Antibody variants against a YtkA-like domain-containing protein

The target, a YtkA-like domain-containing protein from Bradyrhizobium: MRSAGYAWYLVTIAALAASPVTAQQPPLALHIHTEHAMFQVLISPGHVGTDSFVLQLMSGDGSLLPVKEATLTLSLPGRGIAPLARKATLGGDGYWHVADVPIPQPGRWHLRIDARTASQNITLEDDVEVPAR

The starting antibody Fv: VH: EVQLVQSGAEVKKPGSSVKVSCKASGGSFRTDIFSWVRQAPGQGLEWMGAIFILFGSTNYAQKFQGRVTITADESTSTAYMELSSLRSEDTAVYYCARSTAAVSYFQYWGQGTLVTVSS VL: NFMLTQPHSVSESPGKTVTISCTRSSGNIGKNAVQWYQQRPGSAPTTVIYENNKRPSGVPDRFSGSIDSSSNSASLTISGLKTEDEADYYCQSWEPGPWNQIFGGGTKLTVL

Structure prediction before any mutation:
């Protein structure tokens, strides 16, 4: 009797090896830290096209800052493209959102977040590699 | 299809704790934000807090600070809200609600969980 | 810190238009986005307006939102009223420092 289990095991191994992540890249996540502030940023879907940003704006100890106004600025230095500035909205979820942000080409984008509290203005900046679709 | 299914109704004694679950299906669990909103009988809505699962970060309404704990389990795609030191005024329907990076509003709501605190 | 005041109830006939007000007690209504929620009896709330005047996908365009800075108020307007619009309606806004999310007391809409 031929080993039916042998052929069965090969089929099973091939099925288990299939990657579920061939469709989309994961969203981009950034952690921007200074001694006075810690900002976490989710960019979805996180590639060229239209992206949405969620900003978690924290003090250096990890508690949420009492931010009154937040602005996101994106630029692609050296490409002759004017920076895109958008005002963020504090959502019903308690986090800051910027919807429908166009990112027209891949590359190393410069991200700047300006957050205004009652007592101070805080600016944090970082670069993010945005892939093509 | 995105759905939020909450655990069943509970009856609790004052001074005890309750943990309500919210099982999510569809969408991207770890990149979404889960909020908890309650409604006492005949009363309006009251926001309790939220978790941003990707970052493991929580934000609580001042009124509930110290009594509420919001957690998530990515392996079961389930968010939890635990409220301790229960009082009769904690009798309410507890809702979970879900937002994503793309929307700033509660796009999906659970069916609600009635928690009754009786002495 | 602030309150959102809504009328306790409103009523109107099918096919007509109703407006539900939401007045902010302090701060500027125009600075902090207003959301509106519909809740039918025994059901979870659903969002019908966000960011003052935007509709979620699937919400009919007979639902509209507006802001009036002079009266420090927001309004939900429902035109072409249907019996299925009979529900409780809540406005919601926020304040950034300490940031706090406040719901209005709710308005019972009766469609007669």
């Amino acid at each position: 009797m031929r080993s039916a289990g042998y052929a069965w095991y090969l089929v099973t191994i091939a099925a288990l090896a299939a990657s579920p992540v061939t469709a989309q890249q994961p969203p981009l996540a950034l952690h921007i830290h200074t001694e006075h502030a810690m900002f976490q940023v989710l960019i979805s879907p996180g590639h060229v096209g239209t992206d949405s940003f969620v900003l978690q704006l924290m003090s250096g100890d990890g508690s949420l800052l009492p931010v009154k106004e937040a602005t996101l600025t994106l630029s692609l230095p050296g490409r002759g493209i004017a920076p895109l500035a958008r005002k963020a909205t504090l959502g019903g979820d308690g986090y800051w959102h910027v919807a429908d942000v166009p990112i027209p080409q891949p590359g190393r984008w410069h991200l700047r977040i300006d957050a205004r509290t009652a007592s101070q203005n805080i600016t944090l900046e970082d670069d993010v590699e945005v892939p093509a679709r | 299809e995105v759905q939020l299914v909450q655990s069943g109704a509970e009856v609790k004694k004052p001074g005890s704790s309750v943990k309500v679950s919210c099982k999510a299906s569809g969408g991207s669990f770890r990149t979404d934000i889960f909020s908890w909103v309650r409604q006492a009988p005949g009363q309006g809505l009251e926001w309790m807090g939220a978790i941003f699962i990707l970052f493991g970060s929580t934000n609580y309404a001042q009124k509930f600070q110290g009594r509420v704990t919001i957690t998530a389990d990515e392996s079961t795609s389930t968010a939890y809200m635990e409220l301790s030191s229960l009082r009769s005024e904690d009798t309410a329907v507890y809702y979970c609600a879900r937002s994503t990076a793309a929307v700033s509003y509660f796009q999906y709501w659970g069916q609600g969980t009635l928690v009754t605190v009786s002495s | 810190n602030f309150m959102l005041t809504q009328p306790h109830s409103v009523s109107e006939s099918p096919g007509k238009t109703v407006t539900i007000s939401c007045t902010r007690s302090s701060g500027n209504i125009g600075k902090n986005a207003v959301q509106w929620y519909q809740q039918r009896p025994g059901s979870a709330p659903t969002t019908v307006i966000y960011e003052n005047n935007k509709r979620p996908s699937g919400v009919p365009d007979r639902f509209s939102g507006s802001i009036d800075s002079s009266s420090n108020s927001a309004s939900l307007t429902i035109s072409g009223l249907k019996t299925e619009d009979e529900a409780d309606y809540y406005c919601q806004s926020w304040e950034p420092g300490p940031w706090n999310q406040i719901f209005g007391g709710g308005t019972k809409l009766t469609v007669l």

The site of interest lies on target strands bearing L42, V54, Q56, L90, Y95 and H97, and on nearby loops, including the turn at G92 and D93. Binder residues are marked HC (heavy chain) or LC (light chain) and numbered sequentially along each chain. Every structure and outcome here is computed, and none is measured. Each step modifies the reference, meaning the best design so far. The starting design has no reliable pose, so its contacts are unknown.

Problem. What happens with HC F to R at position 55, in CDR-H2, and HC S to G at position 99, in CDR-H3?

Solution. The pair is predicted to be damaging. The pose remains uncertain, so contacts offer no explanation.

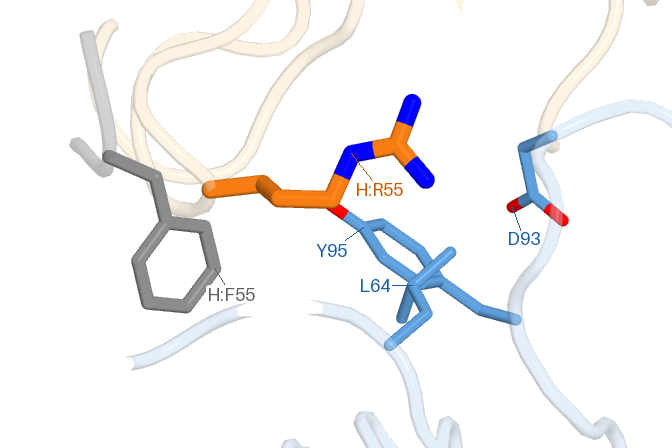
Overlay of HC F to R at position 55 near target L64, D93 and Y95, with the old side chain gray, the new orange and the target blue. The close-ups each come from a single predicted structure, whose polar contacts are dashed; the text goes by what most predictions agree on, which may be fewer bonds.

Problem. How does a long, positive side chain fare in CDR-H3, with HC S to R at position 104?

Solution. A weaker binder is expected. Arginine may be too bulky here, though there is no dependable pose to check.

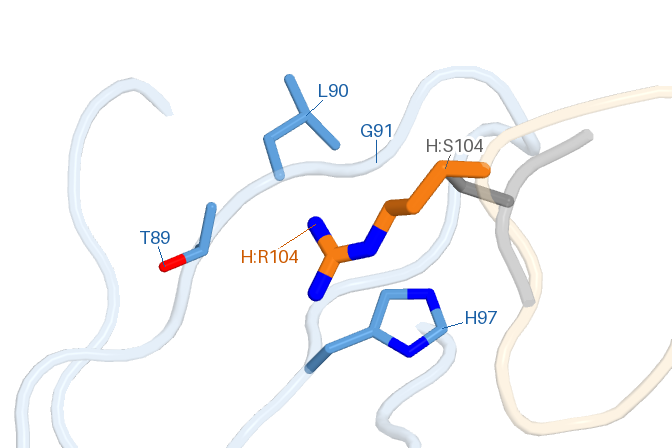
Overlay of HC S to R at position 104 near target T89, L90, G91 and H97.

Problem. Suppose HC F to R at position 55 comes with LC G to E at position 97, in CDR-L3. What follows?

Solution. This step is predicted to be damaging, and the pose stays unresolved. Either new charge could be responsible.

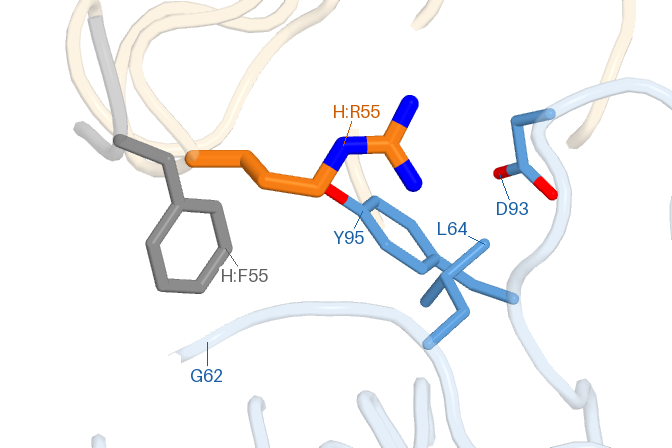
Overlay of HC F to R at position 55 near target G62, L64, D93 and Y95.

Problem. What about neutral amides, with HC F to Q at position 55 and LC P to N at position 96?

Solution. The variant is expected to bind more weakly and has no settled pose. Losing either an aromatic ring or proline's rigidity might explain it.

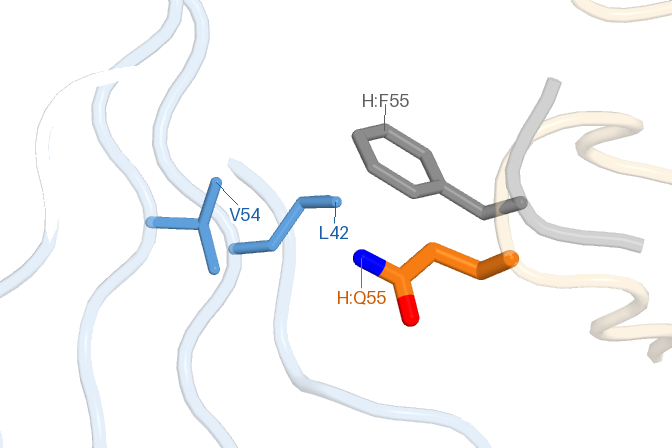
Overlay of HC F to Q at position 55 near target L42 and V54.

Problem. HC A to L at position 102 adds hydrophobic bulk to CDR-H3. Does that help or hurt?

Solution. The swap is predicted to be damaging. Without a trustworthy pose, the cause is open.

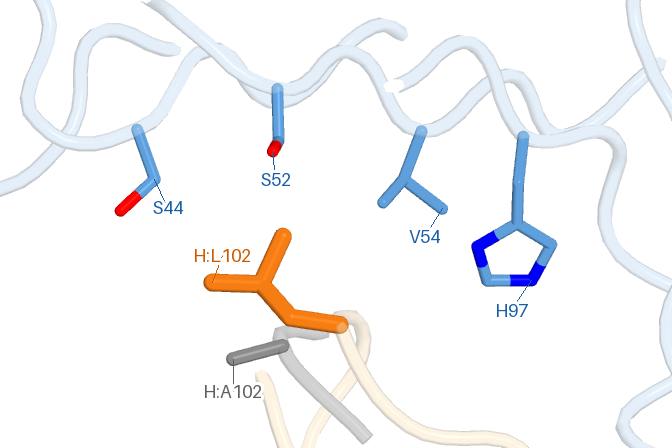
Overlay of HC A to L at position 102 near target S44, S52, V54 and H97.

Problem. What comes of adding a hydroxyl and a charge, with HC A to S at position 101 and LC Q to R at position 101?

Solution. The result is expected to be a weaker binder, with no reliable contacts to say why. The starting design remains the reference.

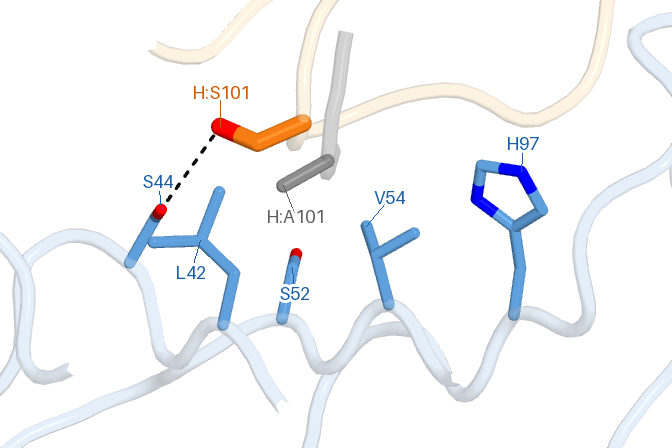
HC A to S at position 101 near target L42, S52, V54 and H97.

Problem. Now take LC W to Y at position 99, a smaller aromatic, with LC Q to R at position 101. How do they compare?

Solution. They are predicted to be highly advantageous, and both enter the reference. The binder now has a well-defined pose, in which LC R101 lies against target L90 and LC Y99 makes no lasting contact. The arginine also appears in the previous, unfavorable pair, and neither swap is tested alone, so the credit cannot be divided.

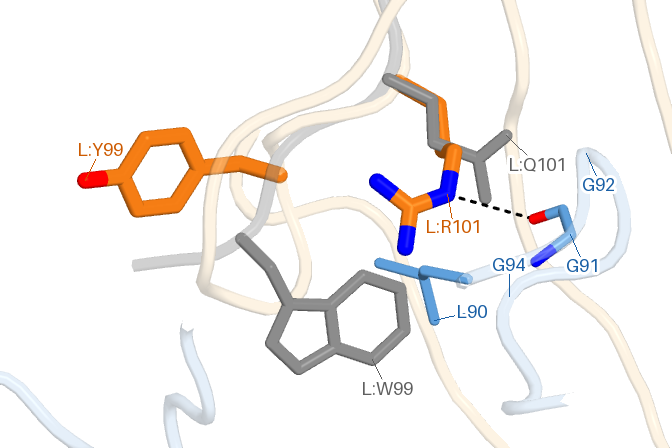
Overlay of LC W to Y at position 99 and Q to R at position 101 near target L90, G91, G92 and G94.

Problem. LC P98 has no consistent contact with the target. What does LC P to L at position 98 do?

Solution. It is predicted to be severely damaging, and the pose becomes uncertain. Proline restricts the backbone, so it may shape CDR-L3 for the neighbors that do touch the target.

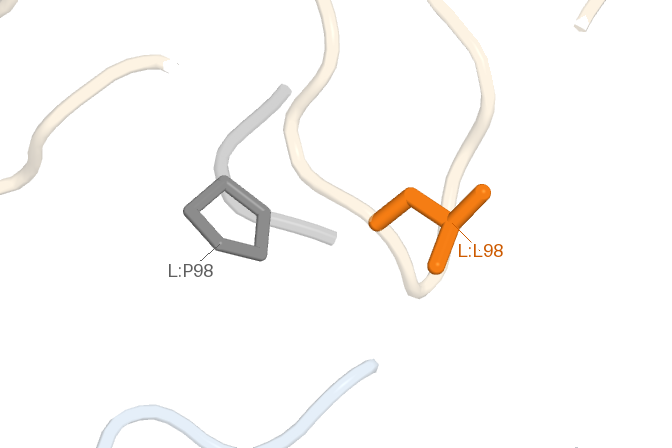
Overlay of LC P to L at position 98, with no target residue near enough to draw.

Problem. HC F55 rests on target Q40, V41 and L42, and LC P96 on target K68. What follows from HC F to S at position 55 with LC P to W at position 96?

Solution. A far weaker binder is expected, with no clear pose. Serine probably cannot cover the strand as the phenyl ring does, and tryptophan may crowd or reshape CDR-L3.

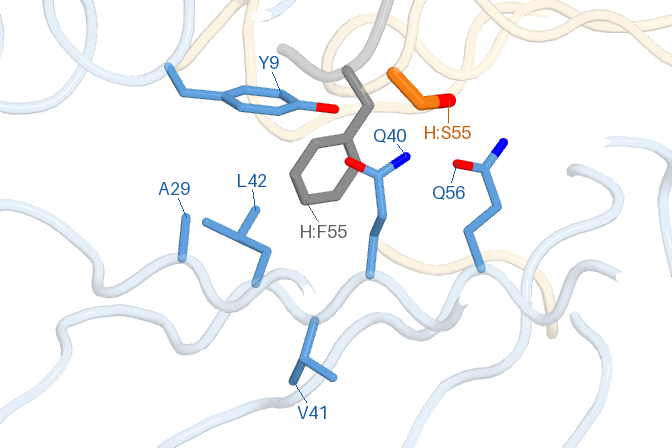
Overlay of HC F to S at position 55 near target A29, Q40, V41 and L42.

Problem. HC F106 sits against target G92 and D93, while LC N100 has no regular target partner. How do HC F to Y at position 106 and LC N to V at position 100 fare?

Solution. Together they are predicted to be damaging. The tyrosine keeps the packing and adds a hydrogen bond to the target G92 backbone, and the valine finds no steady contact. However, HC N59 loses its bond to the target G94 backbone, so a local gain may be paid for elsewhere.

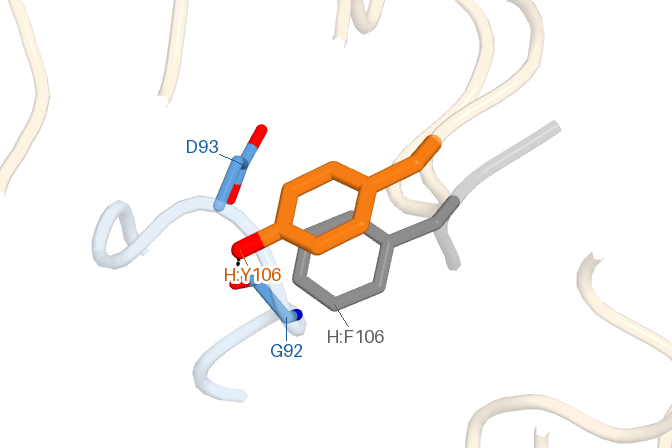
HC F to Y at position 106 near target G92 and D93.

Problem. LC E51, in CDR-L2, grazes target T89, and LC W94, in CDR-L3, leans on target L90 and W96. What about LC E to V at position 51 with LC W to L at position 94?

Solution. This variant is expected to be a weaker binder. Valine meets target T89, and leucine keeps target L90 but not W96. The bond from HC N59 to target G94 disappears, as does the contact of LC P96 with target K68. These losses may outweigh the new packing.

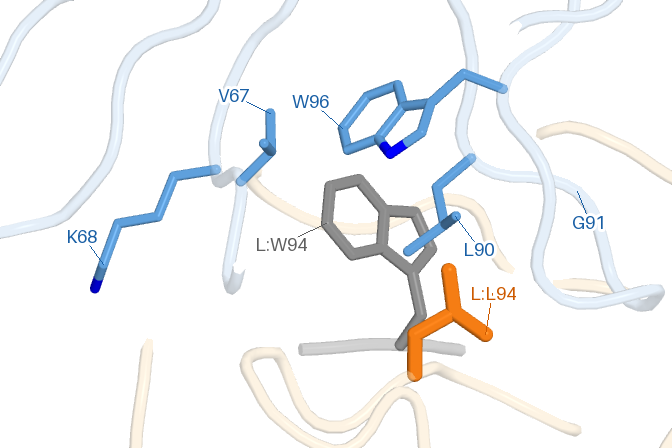
LC W to L at position 94 near target K68, L90 and W96.

Problem. HC S35, in CDR-H1, just brushes target D93. HC S57 hydrogen-bonds to target Q56 and, through its backbone, to target Y95. What happens with HC S to T at position 35 and HC S to W at position 57?

Solution. The step is predicted to be very damaging and leaves no reliable pose. Replacing a small hydrogen-bonding group with a large indole is a plausible cause, although the threonine may contribute.

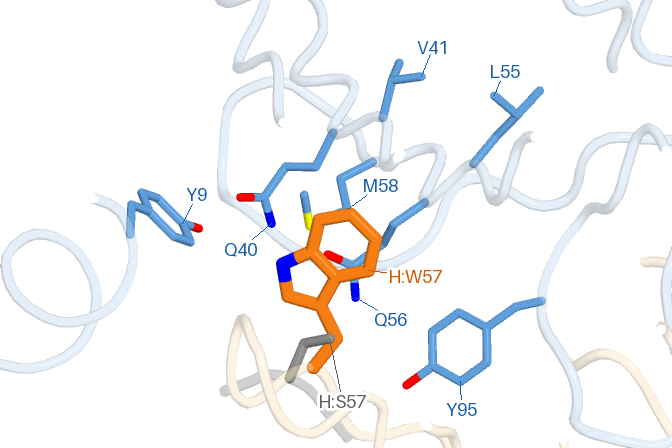
Overlay of HC S to W at position 57 near target Q40, Q56 and Y95.

Problem. HC R30, in CDR-H1, makes glancing contact with target W8. What is the effect of HC R to N at position 30?

Solution. The swap is predicted to be tolerated, with about the same outcome, and is not carried forward. Asparagine makes no steady contact, suggesting that the arginine's light touch contributes little.

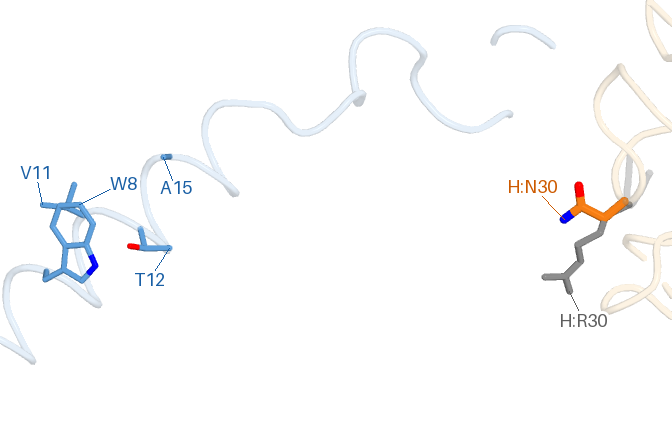
HC R to N at position 30 near target W8, V11, T12 and A15.

Problem. HC S104 pairs backbone to backbone with target G92 and nestles against target H97. How does HC S to L at position 104 turn out?

Solution. A much weaker binder is expected, and the pose is no longer dependable. Since arginine is also unfavorable here, the close backbone approach probably leaves room only for a small side chain.

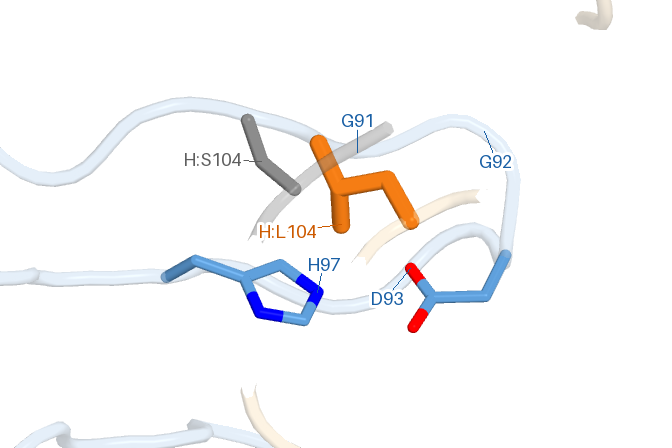
HC S to L at position 104 near target G91, G92, D93 and H97.

Problem. HC L54 touches target L42, and LC E95 has no persistent target contact. What do HC L to I at position 54 and LC E to Q at position 95 bring?

Solution. They are predicted to be advantageous, and both join the reference. The pose shifts, and isoleucine reaches target P27 and A29 as well as L42. HC F52 gains target Q56, while HC S104 adds packing with target G91 and a hydrogen bond to the G92 backbone. In exchange, HC I33 leaves target D93, HC N59 leaves target L64, and HC S57 loses its bond to target Q56. A better hydrophobic fit or the removal of a negative charge could explain the gain.

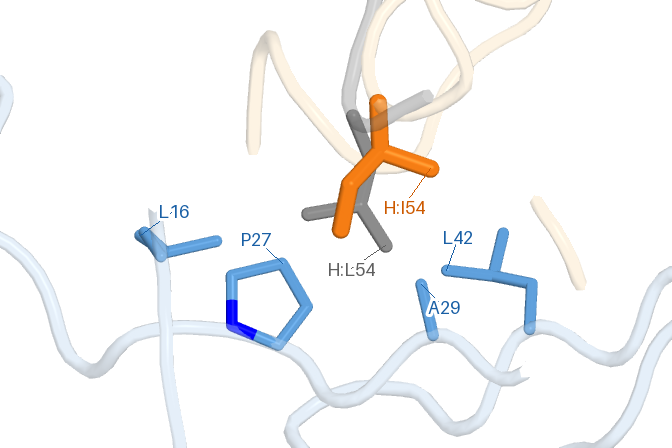
Overlay of HC L to I at position 54 near target P27, A29 and L42.

Problem. HC T31 contacts target P27 and L42, and LC W94 now spreads over target L64, L90, G92, D93 and G94. What results from HC T to L at position 31 with LC W to Q at position 94?

Solution. The pair is predicted to be strongly damaging, with no trustworthy pose. Leucine may crowd its patch, or polar glutamine may suit target L90 poorly.

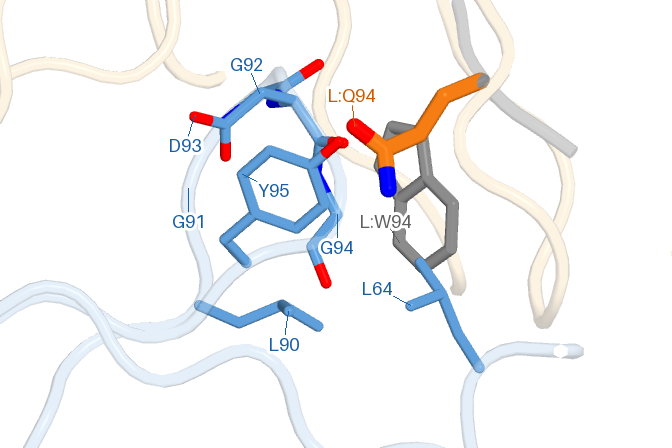
Overlay of LC W to Q at position 94 near target L64, L90, G92, D93 and G94.

Problem. LC W94 still covers target L64, L90 and G92 through G94. What does LC W to A at position 94 do by itself?

Solution. This is expected to be a far stronger binder, and it becomes the reference. Alanine touches only target L90, and the pose shifts again. HC S57 regains its bond to target Q56, and HC N59 meets target L64 and hydrogen-bonds to Y95, although HC I54 loses target P27, A29 and L42. Removing the ring probably lets CDR-H2 settle against the strands. Leucine and glutamine may leave too much bulk for this, but their companion swaps cloud the comparison.

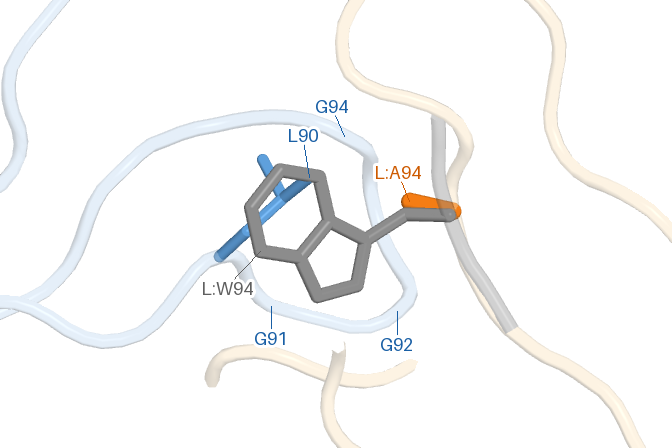
Overlay of LC W to A at position 94 near target L90, G91, G92 and G94.

The best-ranked design of the series carries HC I54 with LC A94, Q95, Y99 and R101: VH: EVQLVQSGAEVKKPGSSVKVSCKASGGSFRTDIFSWVRQAPGQGLEWMGAIFIIFGSTNYAQKFQGRVTITADESTSTAYMELSSLRSEDTAVYYCARSTAAVSYFQYWGQGTLVTVSS VL: NFMLTQPHSVSESPGKTVTISCTRSSGNIGKNAVQWYQQRPGSAPTTVIYENNKRPSGVPDRFSGSIDSSSNSASLTISGLKTEDEADYYCQSAQPGPYNRIFGGGTKLTVL

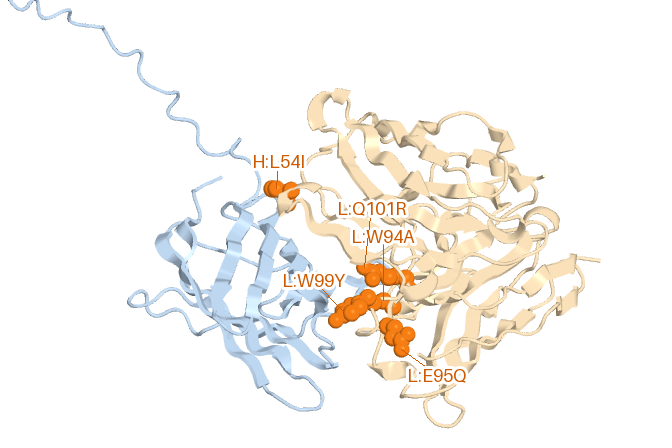
The whole final complex, with the target pale blue, the binder pale orange and side chains that differ from the start as orange spheres.

What does this target want from a binder? On its strands, the predictions favor aromatic and hydrophobic cover: HC F55 over target A29 and Q40 through L42, HC F52 over target L42, V54 and Y95, and HC I33 on target Y95. Compact residues fill in, with HC T31 at target P27 and L42, and HC A101 at target S52, V54 and H97. The short polar side chains of HC S57 and N59 bond to target Q56 and Y95, respectively.

At the target's G92 and D93 turn, the predictions favor hydrogen-bond partners, namely HC S99, the HC S104 backbone, LC Q92 and LC R101, with HC F106 alongside. Beside target L90 they favor a small alanine at LC 94, with LC P96 nearby. LC K31 remains close to the like-charged target R116, with untested consequences.

The predictions argue against bulk at HC 104 and against losing LC P98, despite its lack of steady contact. Less certainly, because the swaps come in pairs, they disfavor polar residues at HC 55 and a large ring at HC 57. They reward side chains that let both chains fit together, even when that means one residue touches less of the target.